Edits to an antibody Fv modelled against a polymer-forming cytoskeletal protein from Oceanidesulfovibrio

The target, a polymer-forming cytoskeletal protein from Oceanidesulfovibrio or one domain of it (residues unprefixed): MAVKNDIHAFLGTGTSFEGTLRFQGMVRIDSKFEGTVESEGMLVLGEKAHIKGSVTVGQLVSAGTVDGELVATVSATLQKGSLFLGTLTTPTINMEEGARFEGRVIMNKEKPSDPVRPVSPGEGGDAFSSKEKKSWFKR

The starting Fv (heavy chain H: and light chain L:, each numbered sequentially): VH: EVKLEESGGGLVQPGGSMKLSCVASGFSIKDKFMNWVRQSPEKGLDWVAEIFKINSNTVTHYAESVKGRFTISRDDSKNSVYLQMNNLRPEDTGIYYCTPFQDYPDYWGQGTLVTVSA VL: DVVMTQTPLSLPVSLGDQASISCRSSQSLLLSDGDNYLHWFLQKPGQSPKLLIYKASNRASGVPERFSGSGSGTDFTLKISRVEAEDLGVYFCSQSITYRYTFGGGTKLEIK

In silico complex, binder last:
């Protein structure tokens, strides 16, 4: 572990920010942010945080609302009371009970299973001529 | 051999209830994004509901047209997915397919017909 | 919701012809991972849909090389280089960029 625990920036309640945020280390947001976040570090979202846009970080820890596309290259933790709307791409996700997720999860573990199953005579393949069935499946 | 078998469809009056089942074989639904998709001449293919797990937490999604009326559920020990449909309407009529859609579904069952008519 | 528009609705062909089907989305299907979350399916009469192309250009296993997908963002194309009888049916595009999956209205590929 080499995570620095110093907060490099804090966007407190009652603020609103729009733009691009690039950082190292840790940033905590407790307010509204719309735009792009780019970092290899850690983003911490408080309960009143509302992030809209595109986020790429190393680690996410969220008790707030995310609305958009987020990539967490190391891990994402969705805490109780949080809401995630949109697409989350991460190799590791920890979702606490009471977190809400309305969106897609893309875990970069492995390619989906190969759809090489033969089409059964009564399913999907019945309309094909017998000579053409092999062109749809590995021999 | 991958196989999905939907069942439980039939004729039902508006306002009625029905429960659909889908049994998967040849793969485990445990790590899959399992979905119900329906098809009718009027609306074509129409996504209905999705269920998957993150860790031990179950996540469900519903199309707006069925939210509050339909409930998707799963039983991993039986490798099965279910769709409880309540307060059915004529526009719910269609062939209901079970499919692991987000996993680039190349396997859909043959479907089960639901007809909602007076 | 993401609206998927397919053209043409009907595509009559002779066997051996090239066929081309268009799918347009109301918003970009390109995710920051570099992939387009657009998929193509074929549904034959009386059968369920079967995956042909995933993520715009990747042939599902066992799908003949005469099928190819292309495009990015909002405009996508499925091409069949030499139509065979087994290719006849209804083709659908679909998007999975959001959890509210949507489908195109379909394109019926049929003999002239």

All structures and effects on binding were computed, the latter from a model's score for the interface, and none was measured.

The first mutant combined H:Asn57Lys, H:Gln102Trp and L:Ser96Trp, and was predicted to weaken binding greatly. In the starting design, which served as the template, H:Asn57 of CDR-H2 hydrogen-bonded to the backbone of Met95, while the L:Ser96 backbone in CDR-L3 bonded to Arg104, a residue that H:Gln102 of CDR-H3 only grazed. The mutant could not be placed reliably, so crowding by the larger side chains remained a conjecture.

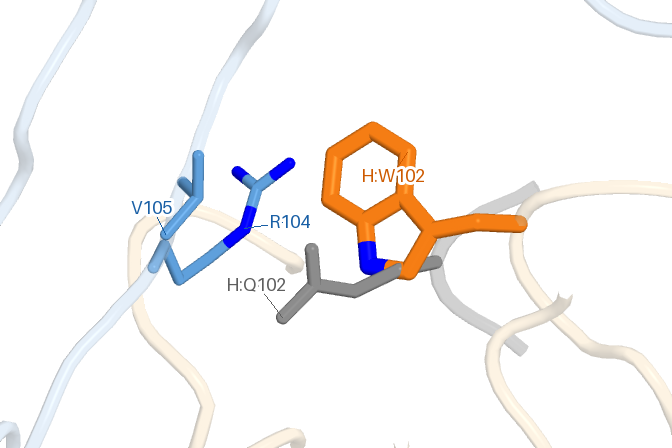
H:Gln102Trp on the template's pose near Arg104 and Val105, with the old side chain gray, the new one orange and target residues blue. Each close-up shows one of several predicted models, with close polar atoms joined by dashes; some don't hold up in repeat predictions, and the text doesn't count them.

H:Lys32Leu, H:Tyr104Val and L:Tyr99Arg together were far inferior by the score. H:Lys32 of CDR-H1 had made no lasting contact, but H:Tyr104 had rested on Pro112 and L:Tyr99 on Glu102 and Gly103. No dependable pose emerged, although a flexible arginine was plausibly a poor substitute for a flat ring lying over glycine.

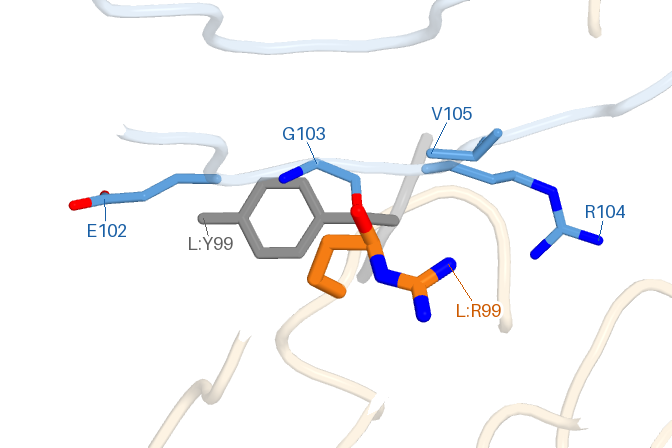
L:Tyr99Arg beside target residues Glu102 to Val105.

A mutant carrying H:Phe33Ala, H:Asp103Asn, H:Tyr104Gly and H:Asp106Thr was predicted to impair binding. Removing the rings cost the packing of H:Phe33 on Val105 and of H:Tyr104 on Pro112. H:Thr106 merely brushed Pro115, against which the aspartate had packed, and H:Asn103 came only lightly against Pro112. The pose shifted and L:Tyr99 gained a hydrogen bond to Glu102, apparently too little compensation.

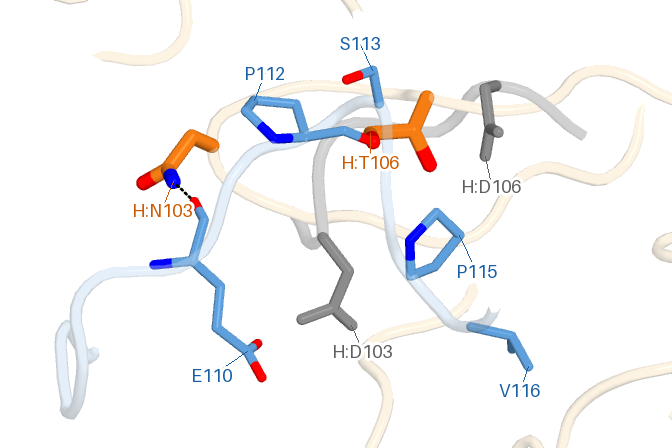
H:Asp106Thr and H:Asp103Asn near Pro112, Ser113 and Pro115.

The light-chain edits L:Asp33Arg, L:Tyr37Asn and L:Tyr99His gave a mutant inferior by the score. In CDR-L1, L:Asp33 had lain at the edge of contact with Glu69, and L:Tyr37 had packed on Ile106. Shrinking both tyrosines may have outweighed any benefit from a positive charge near Glu69, but the mutant's placement was too uncertain to tell.

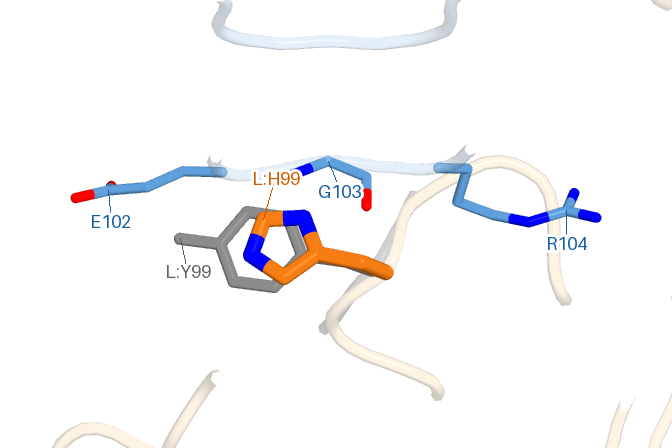
L:Tyr99His on the template's pose, with Glu102, Gly103 and Arg104.

Binding was predicted to weaken sharply with H:Val59Trp, L:Ser61Trp and L:Tyr101Gln. H:Val59 had packed on Met95 and L:Tyr101 on Arg104, while L:Ser61 of CDR-L2 had hydrogen-bonded to Asp114 and sat against Pro115. Tryptophan may have been too large for the valine and serine sites, though no trustworthy complex was available to show it.

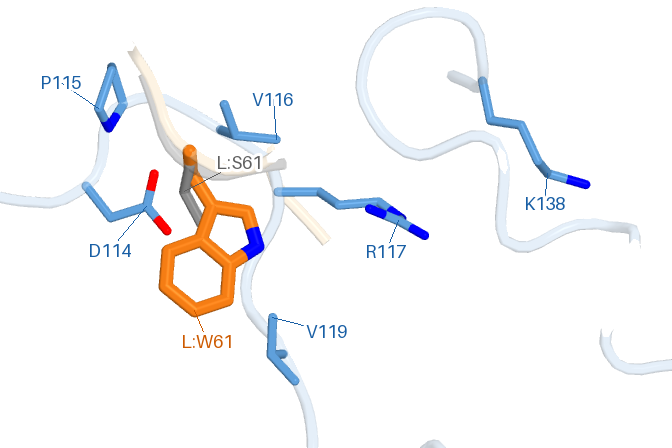
L:Ser61Trp near Asp114, Pro115 and Val116.

Combining H:Asn55Lys, H:Asp106Phe, L:Tyr37Ile and L:Tyr99Arg was predicted to impair binding severely. H:Asn55 of CDR-H2 had hydrogen-bonded to the backbone of Ile93 and Met95, and the other positions had packed on Pro115, Ile106 and the Glu102–Gly103 stretch, respectively. The pose was unresolved, and the loss could not be assigned to one edit.

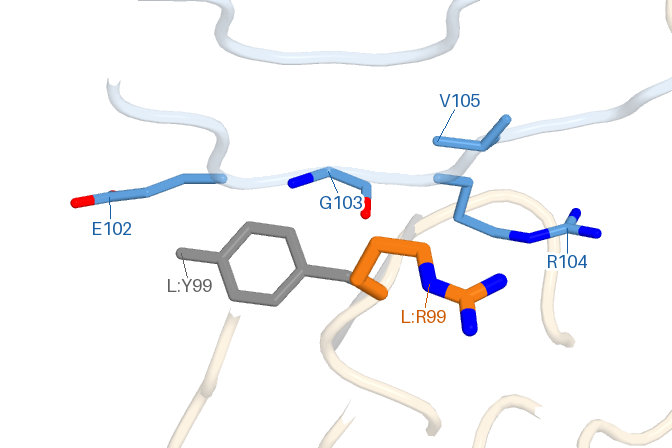
L:Tyr99Arg on the template's pose, alongside Glu102 to Val105.

H:Asn55Lys alone was inferior by the score. The lysine only skimmed Ile93 and Asn94, and the hydrogen bonds to the target backbone disappeared, although H:Phe101 came to pack on Arg104 in the shifted pose. An asparagine amide both donates and accepts hydrogen bonds, which probably suited this exposed strand backbone better than a long side chain that only donates.

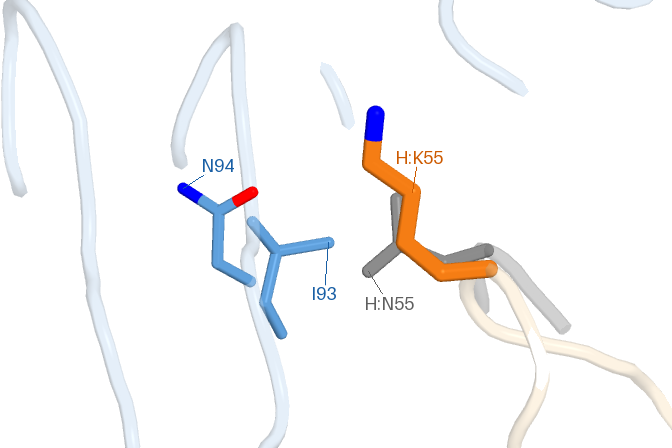
H:Asn55Lys near Ile93 and Asn94, with the template laid onto the mutant's pose.

At the same position, H:Asn55Trp was predicted to weaken binding markedly. No credible pose was found. Like lysine, tryptophan lacks the compact amide, which supported the inference that the site depended on hydrogen-bond geometry.

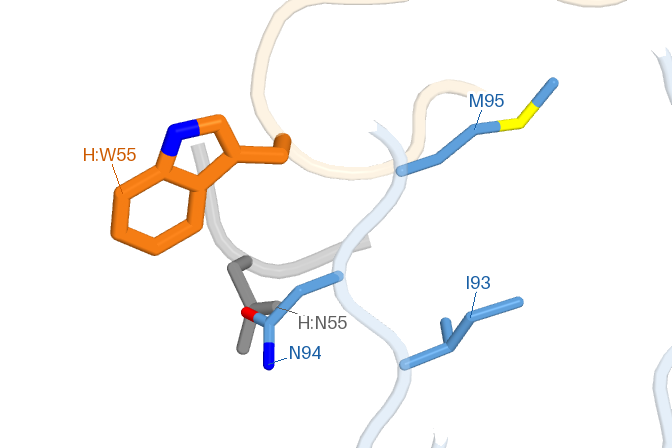
H:Asn55Trp beside Ile93, Asn94 and Met95.

The mutant with H:Tyr104Gly, L:Ser32Ile and L:Asp33Ile was predicted to strengthen binding and became the template. In CDR-L1, L:Ile32 gave up the serine's side-chain hydrogen bond to Glu69 but kept the backbone one, and packed across Ser54, Glu69 and Val71. L:Ile33 packed on Thr89, where the aspartate had only grazed the like-charged Glu69. H:Gly104 left Pro112 and made slight contact with Trp136. Covering the target's strands with aliphatic side chains probably helped, but the pose was different and the edits were not separated.

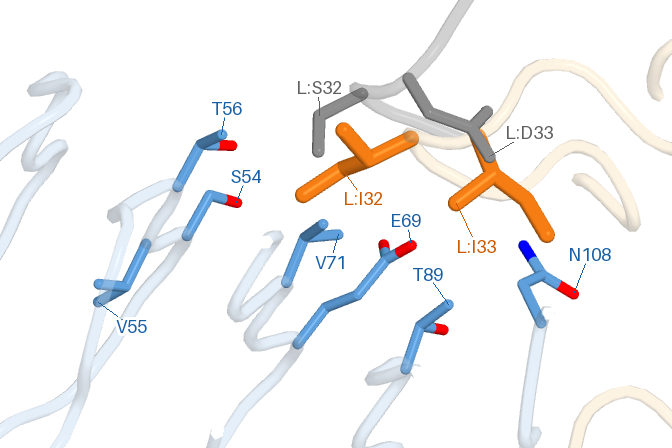
L:Ser32Ile and L:Asp33Ile with Ser54, Glu69, Val71 and Thr89.

On this template, H:Asn55Gly, H:Gln102Pro and L:Ile33Asn were much inferior by the score. The Fv sat differently, and glycine lost the bonds to Ile93 and Met95. H:Gln102 had been bonding to Arg104 through its backbone and to the Val105 backbone through its side chain, whereas proline, which can donate no hydrogen bond, scarcely reached Arg104. L:Asn33 traded packing on Thr89 for glancing contacts. The lost hydrogen bonds offered the likeliest explanation.

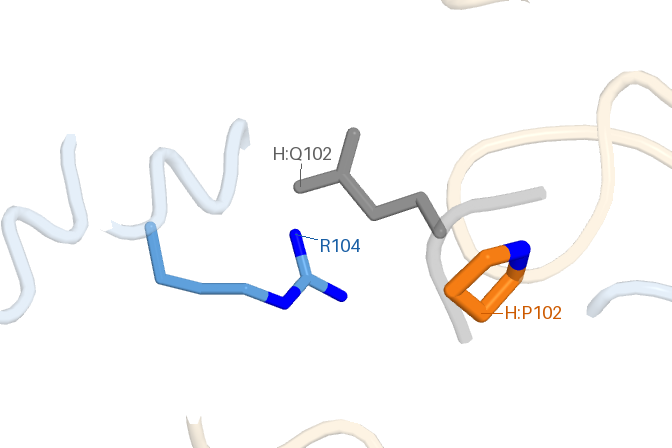
H:Gln102Pro near Arg104, with the template laid onto the mutant's pose.

A large impairment of binding was predicted for H:Asn55Gly, H:Asp103Asn, L:Ile32Ser and L:Ser96Thr. The mutant lacked both the amide that had bonded to Ile93 and Met95 and the isoleucine that had covered Ser54 and Val71. The other edits were conservative, at positions next to Trp136 and Arg104, but without a reliable pose none could be excluded as a cause.

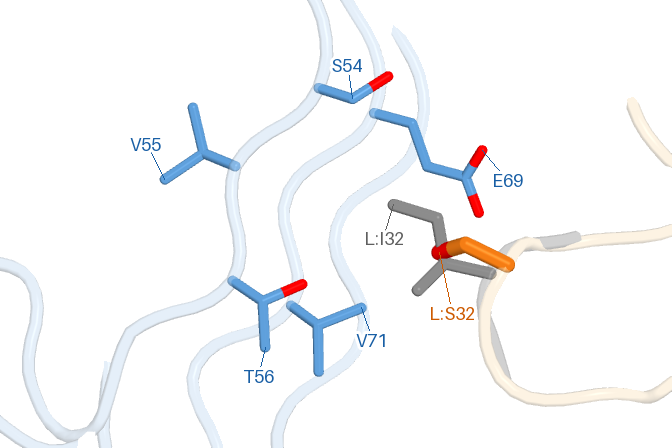
L:Ile32Ser on the template's pose, facing Ser54, Glu69 and Val71.

The single edit H:Ile54Thr was predicted to weaken binding greatly. This CDR-H2 isoleucine had nestled among Ile93, Met95 and Phe101. Threonine keeps the branched shape but is smaller and carries a hydroxyl, so it presumably suited that hydrophobic patch poorly. The mutant's own contacts could not be established.

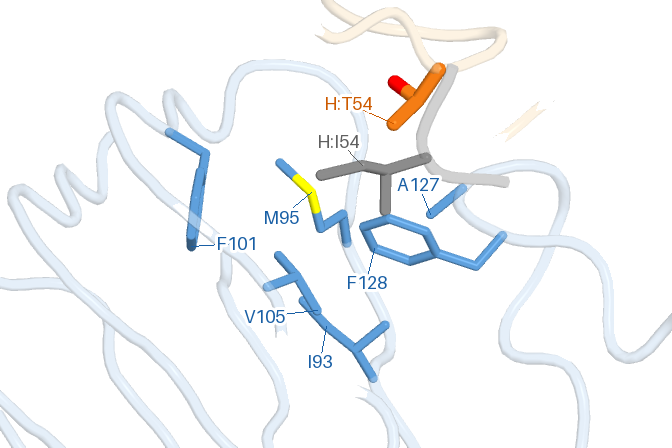
H:Ile54Thr near Ile93, Met95, Phe101 and Val105.

H:Asp106Glu was superior by the score and was carried into the template. The CDR-H3 aspartate had by then been packing on Lys133 and Trp136, whereas the glutamate, one methylene longer, had no persistent partner in the shifted pose. The contacts did not explain the gain.

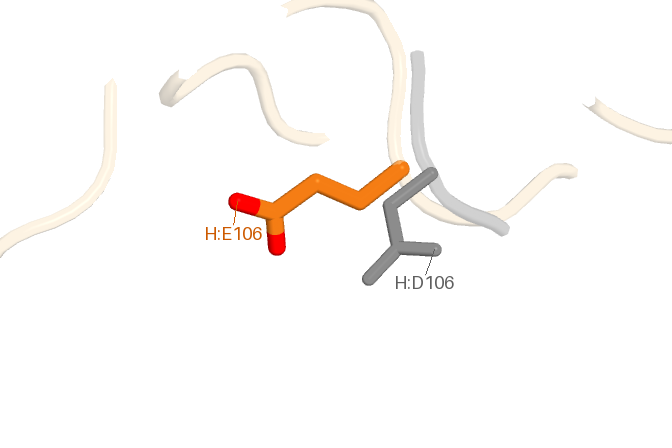
H:Asp106Glu, with the template laid onto the mutant's pose and no target residue near enough to draw.

Introducing H:Phe52Leu, L:Ile97Gln, L:Arg100Tyr and L:Tyr101Trp was predicted to impair binding. H:Leu52 lost the ring's packing on Phe101, and L:Gln97 lost the backbone hydrogen bond to Thr87. Neither new aromatic residue in CDR-L3 engaged the target steadily. As the pose shifted, H:Phe101 reached Arg104, but H:Ile54 slipped off the target's Phe101 and Val105, and H:His61 off Gly103, suggesting a general loosening around the hydrophobic patch.

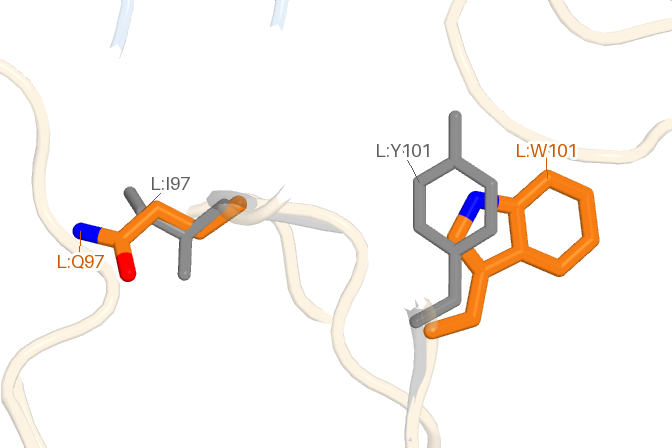
L:Ile97Gln and L:Tyr101Trp, with the template laid onto the mutant's pose and no target residue within drawing range.

H:Phe52Pro, H:Ile54Val, L:Tyr37Asn and L:Tyr99Arg made a mutant far inferior by the score. All the replaced side chains had packed on the target: the heavy-chain pair around Phe101, L:Tyr37 on Arg104 and Ile106, and L:Tyr99 on Glu102 and Gly103. The complex could not be modelled with confidence, perhaps because so much nonpolar surface was removed at once.

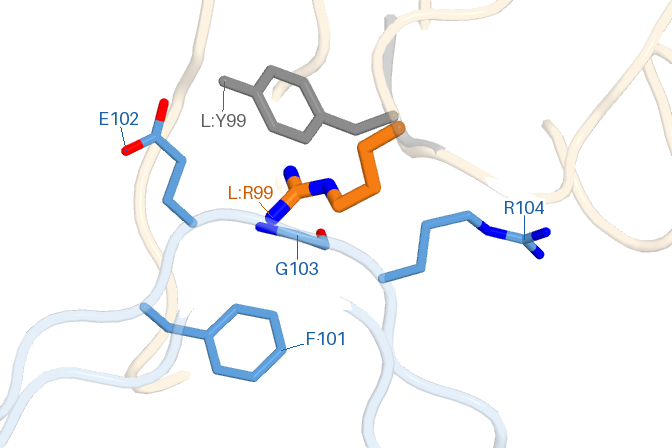
L:Tyr99Arg on the template's pose, beside Phe101 to Arg104.

Together, L:Ile32Leu, L:Ile33Asn, L:Ser96Asp and L:Ile97Ala were predicted to improve binding, and this mutant became the template. L:Asp96 kept the backbone bond to Arg104 and replaced the serine's side-chain hydrogen bond with a salt bridge and packing. L:Tyr99 also settled against that arginine as the pose shifted. L:Leu32 preserved the isoleucine's contacts and L:Ala97 the backbone bond to Thr87, while L:Asn33 gave up packing on Thr89 for light contacts. Charge pairing was a plausible source of the gain, though it was not tested alone.

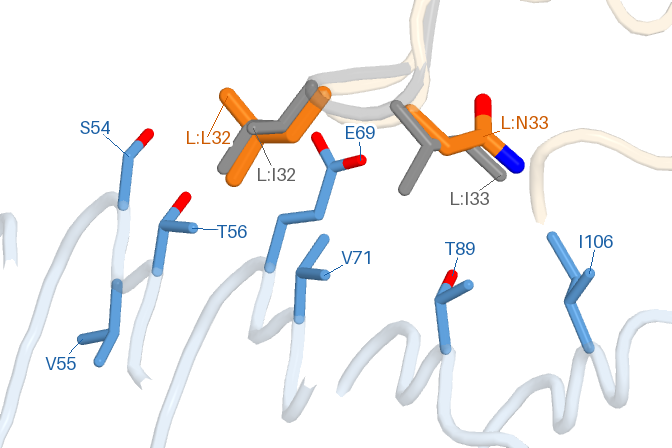
L:Ile32Leu and L:Ile33Asn near Ser54, Glu69, Val71 and Thr89, with the previous template laid onto the mutant's pose.

L:Leu32Ser by itself was predicted to weaken binding substantially. Serine regained a side-chain hydrogen bond to Glu69 but no longer packed on Ser54, Glu69 or Val71. The pose shifted, breaking the backbone bonds of H:Gln102 to Arg104 and L:Ala97 to Thr87, along with the packing of L:Leu31 on Glu69. An aliphatic side chain here thus seemed to steady the wider interface and to be worth more than the hydrogen bond.

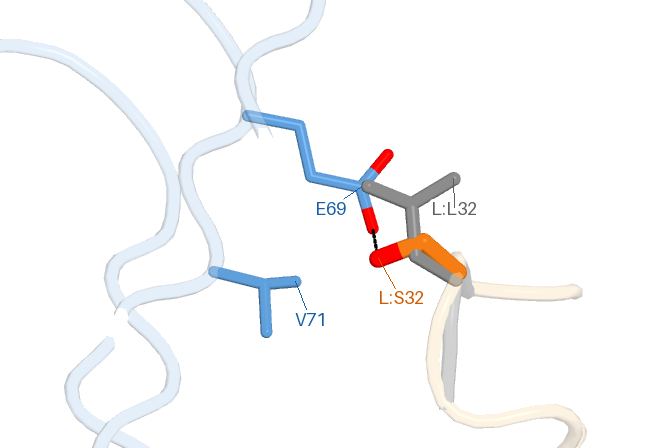
L:Leu32Ser near Glu69 and Val71, with the template laid onto the mutant's pose.

The best design carried H:Tyr104Gly, H:Asp106Glu, L:Ser32Leu, L:Asp33Asn, L:Ser96Asp and L:Ile97Ala. It was far superior to the start by the score, and its interface was modelled with confidence.

Its sequence was: VH: EVKLEESGGGLVQPGGSMKLSCVASGFSIKDKFMNWVRQSPEKGLDWVAEIFKINSNTVTHYAESVKGRFTISRDDSKNSVYLQMNNLRPEDTGIYYCTPFQDGPEYWGQGTLVTVSA VL: DVVMTQTPLSLPVSLGDQASISCRSSQSLLLLNGDNYLHWFLQKPGQSPKLLIYKASNRASGVPERFSGSGSGTDFTLKISRVEAEDLGVYFCSQDATYRYTFGGGTKLEIK

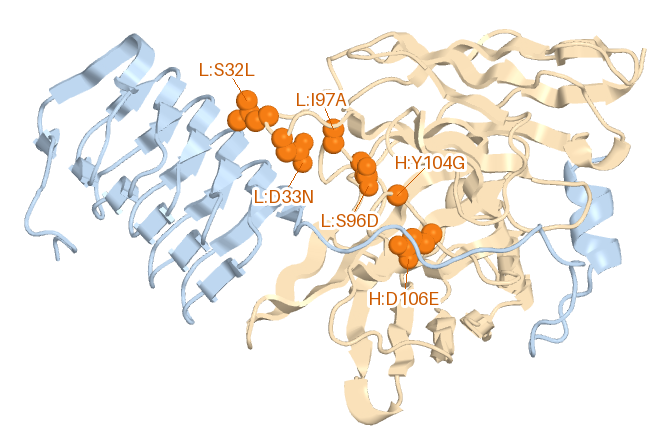
The final complex, with the target pale blue, the binder pale orange and side chains that differ from the start as orange spheres.

The predictions favored a binder that covered the nonpolar faces of the target's strands and hydrogen-bonded to their backbone. Single edits gave the firmest support to a hydrophobic H:Ile54 against Ile93, Met95 and Phe101, the amide of H:Asn55 at the Ile93 and Met95 backbone, and an aliphatic residue such as L:Leu32 over Ser54, Glu69 and Val71. They also favored H:Glu106 over aspartate, for unclear reasons. Grouped edits pointed more tentatively to an acidic L:Asp96 opposite Arg104 and to keeping the rings of H:Phe33 on Val105, H:Phe52 on Phe101 and Val105, L:Tyr37 on Ile106 and L:Tyr99 along Glu102 to Arg104. Contacts with the target's C-terminal region varied between poses and were a less certain guide. The predictions disfavored small polar residues at H:54 and L:32, replacement of H:Asn55, and combinations that stripped several packing rings or put tryptophan in place of small interface residues.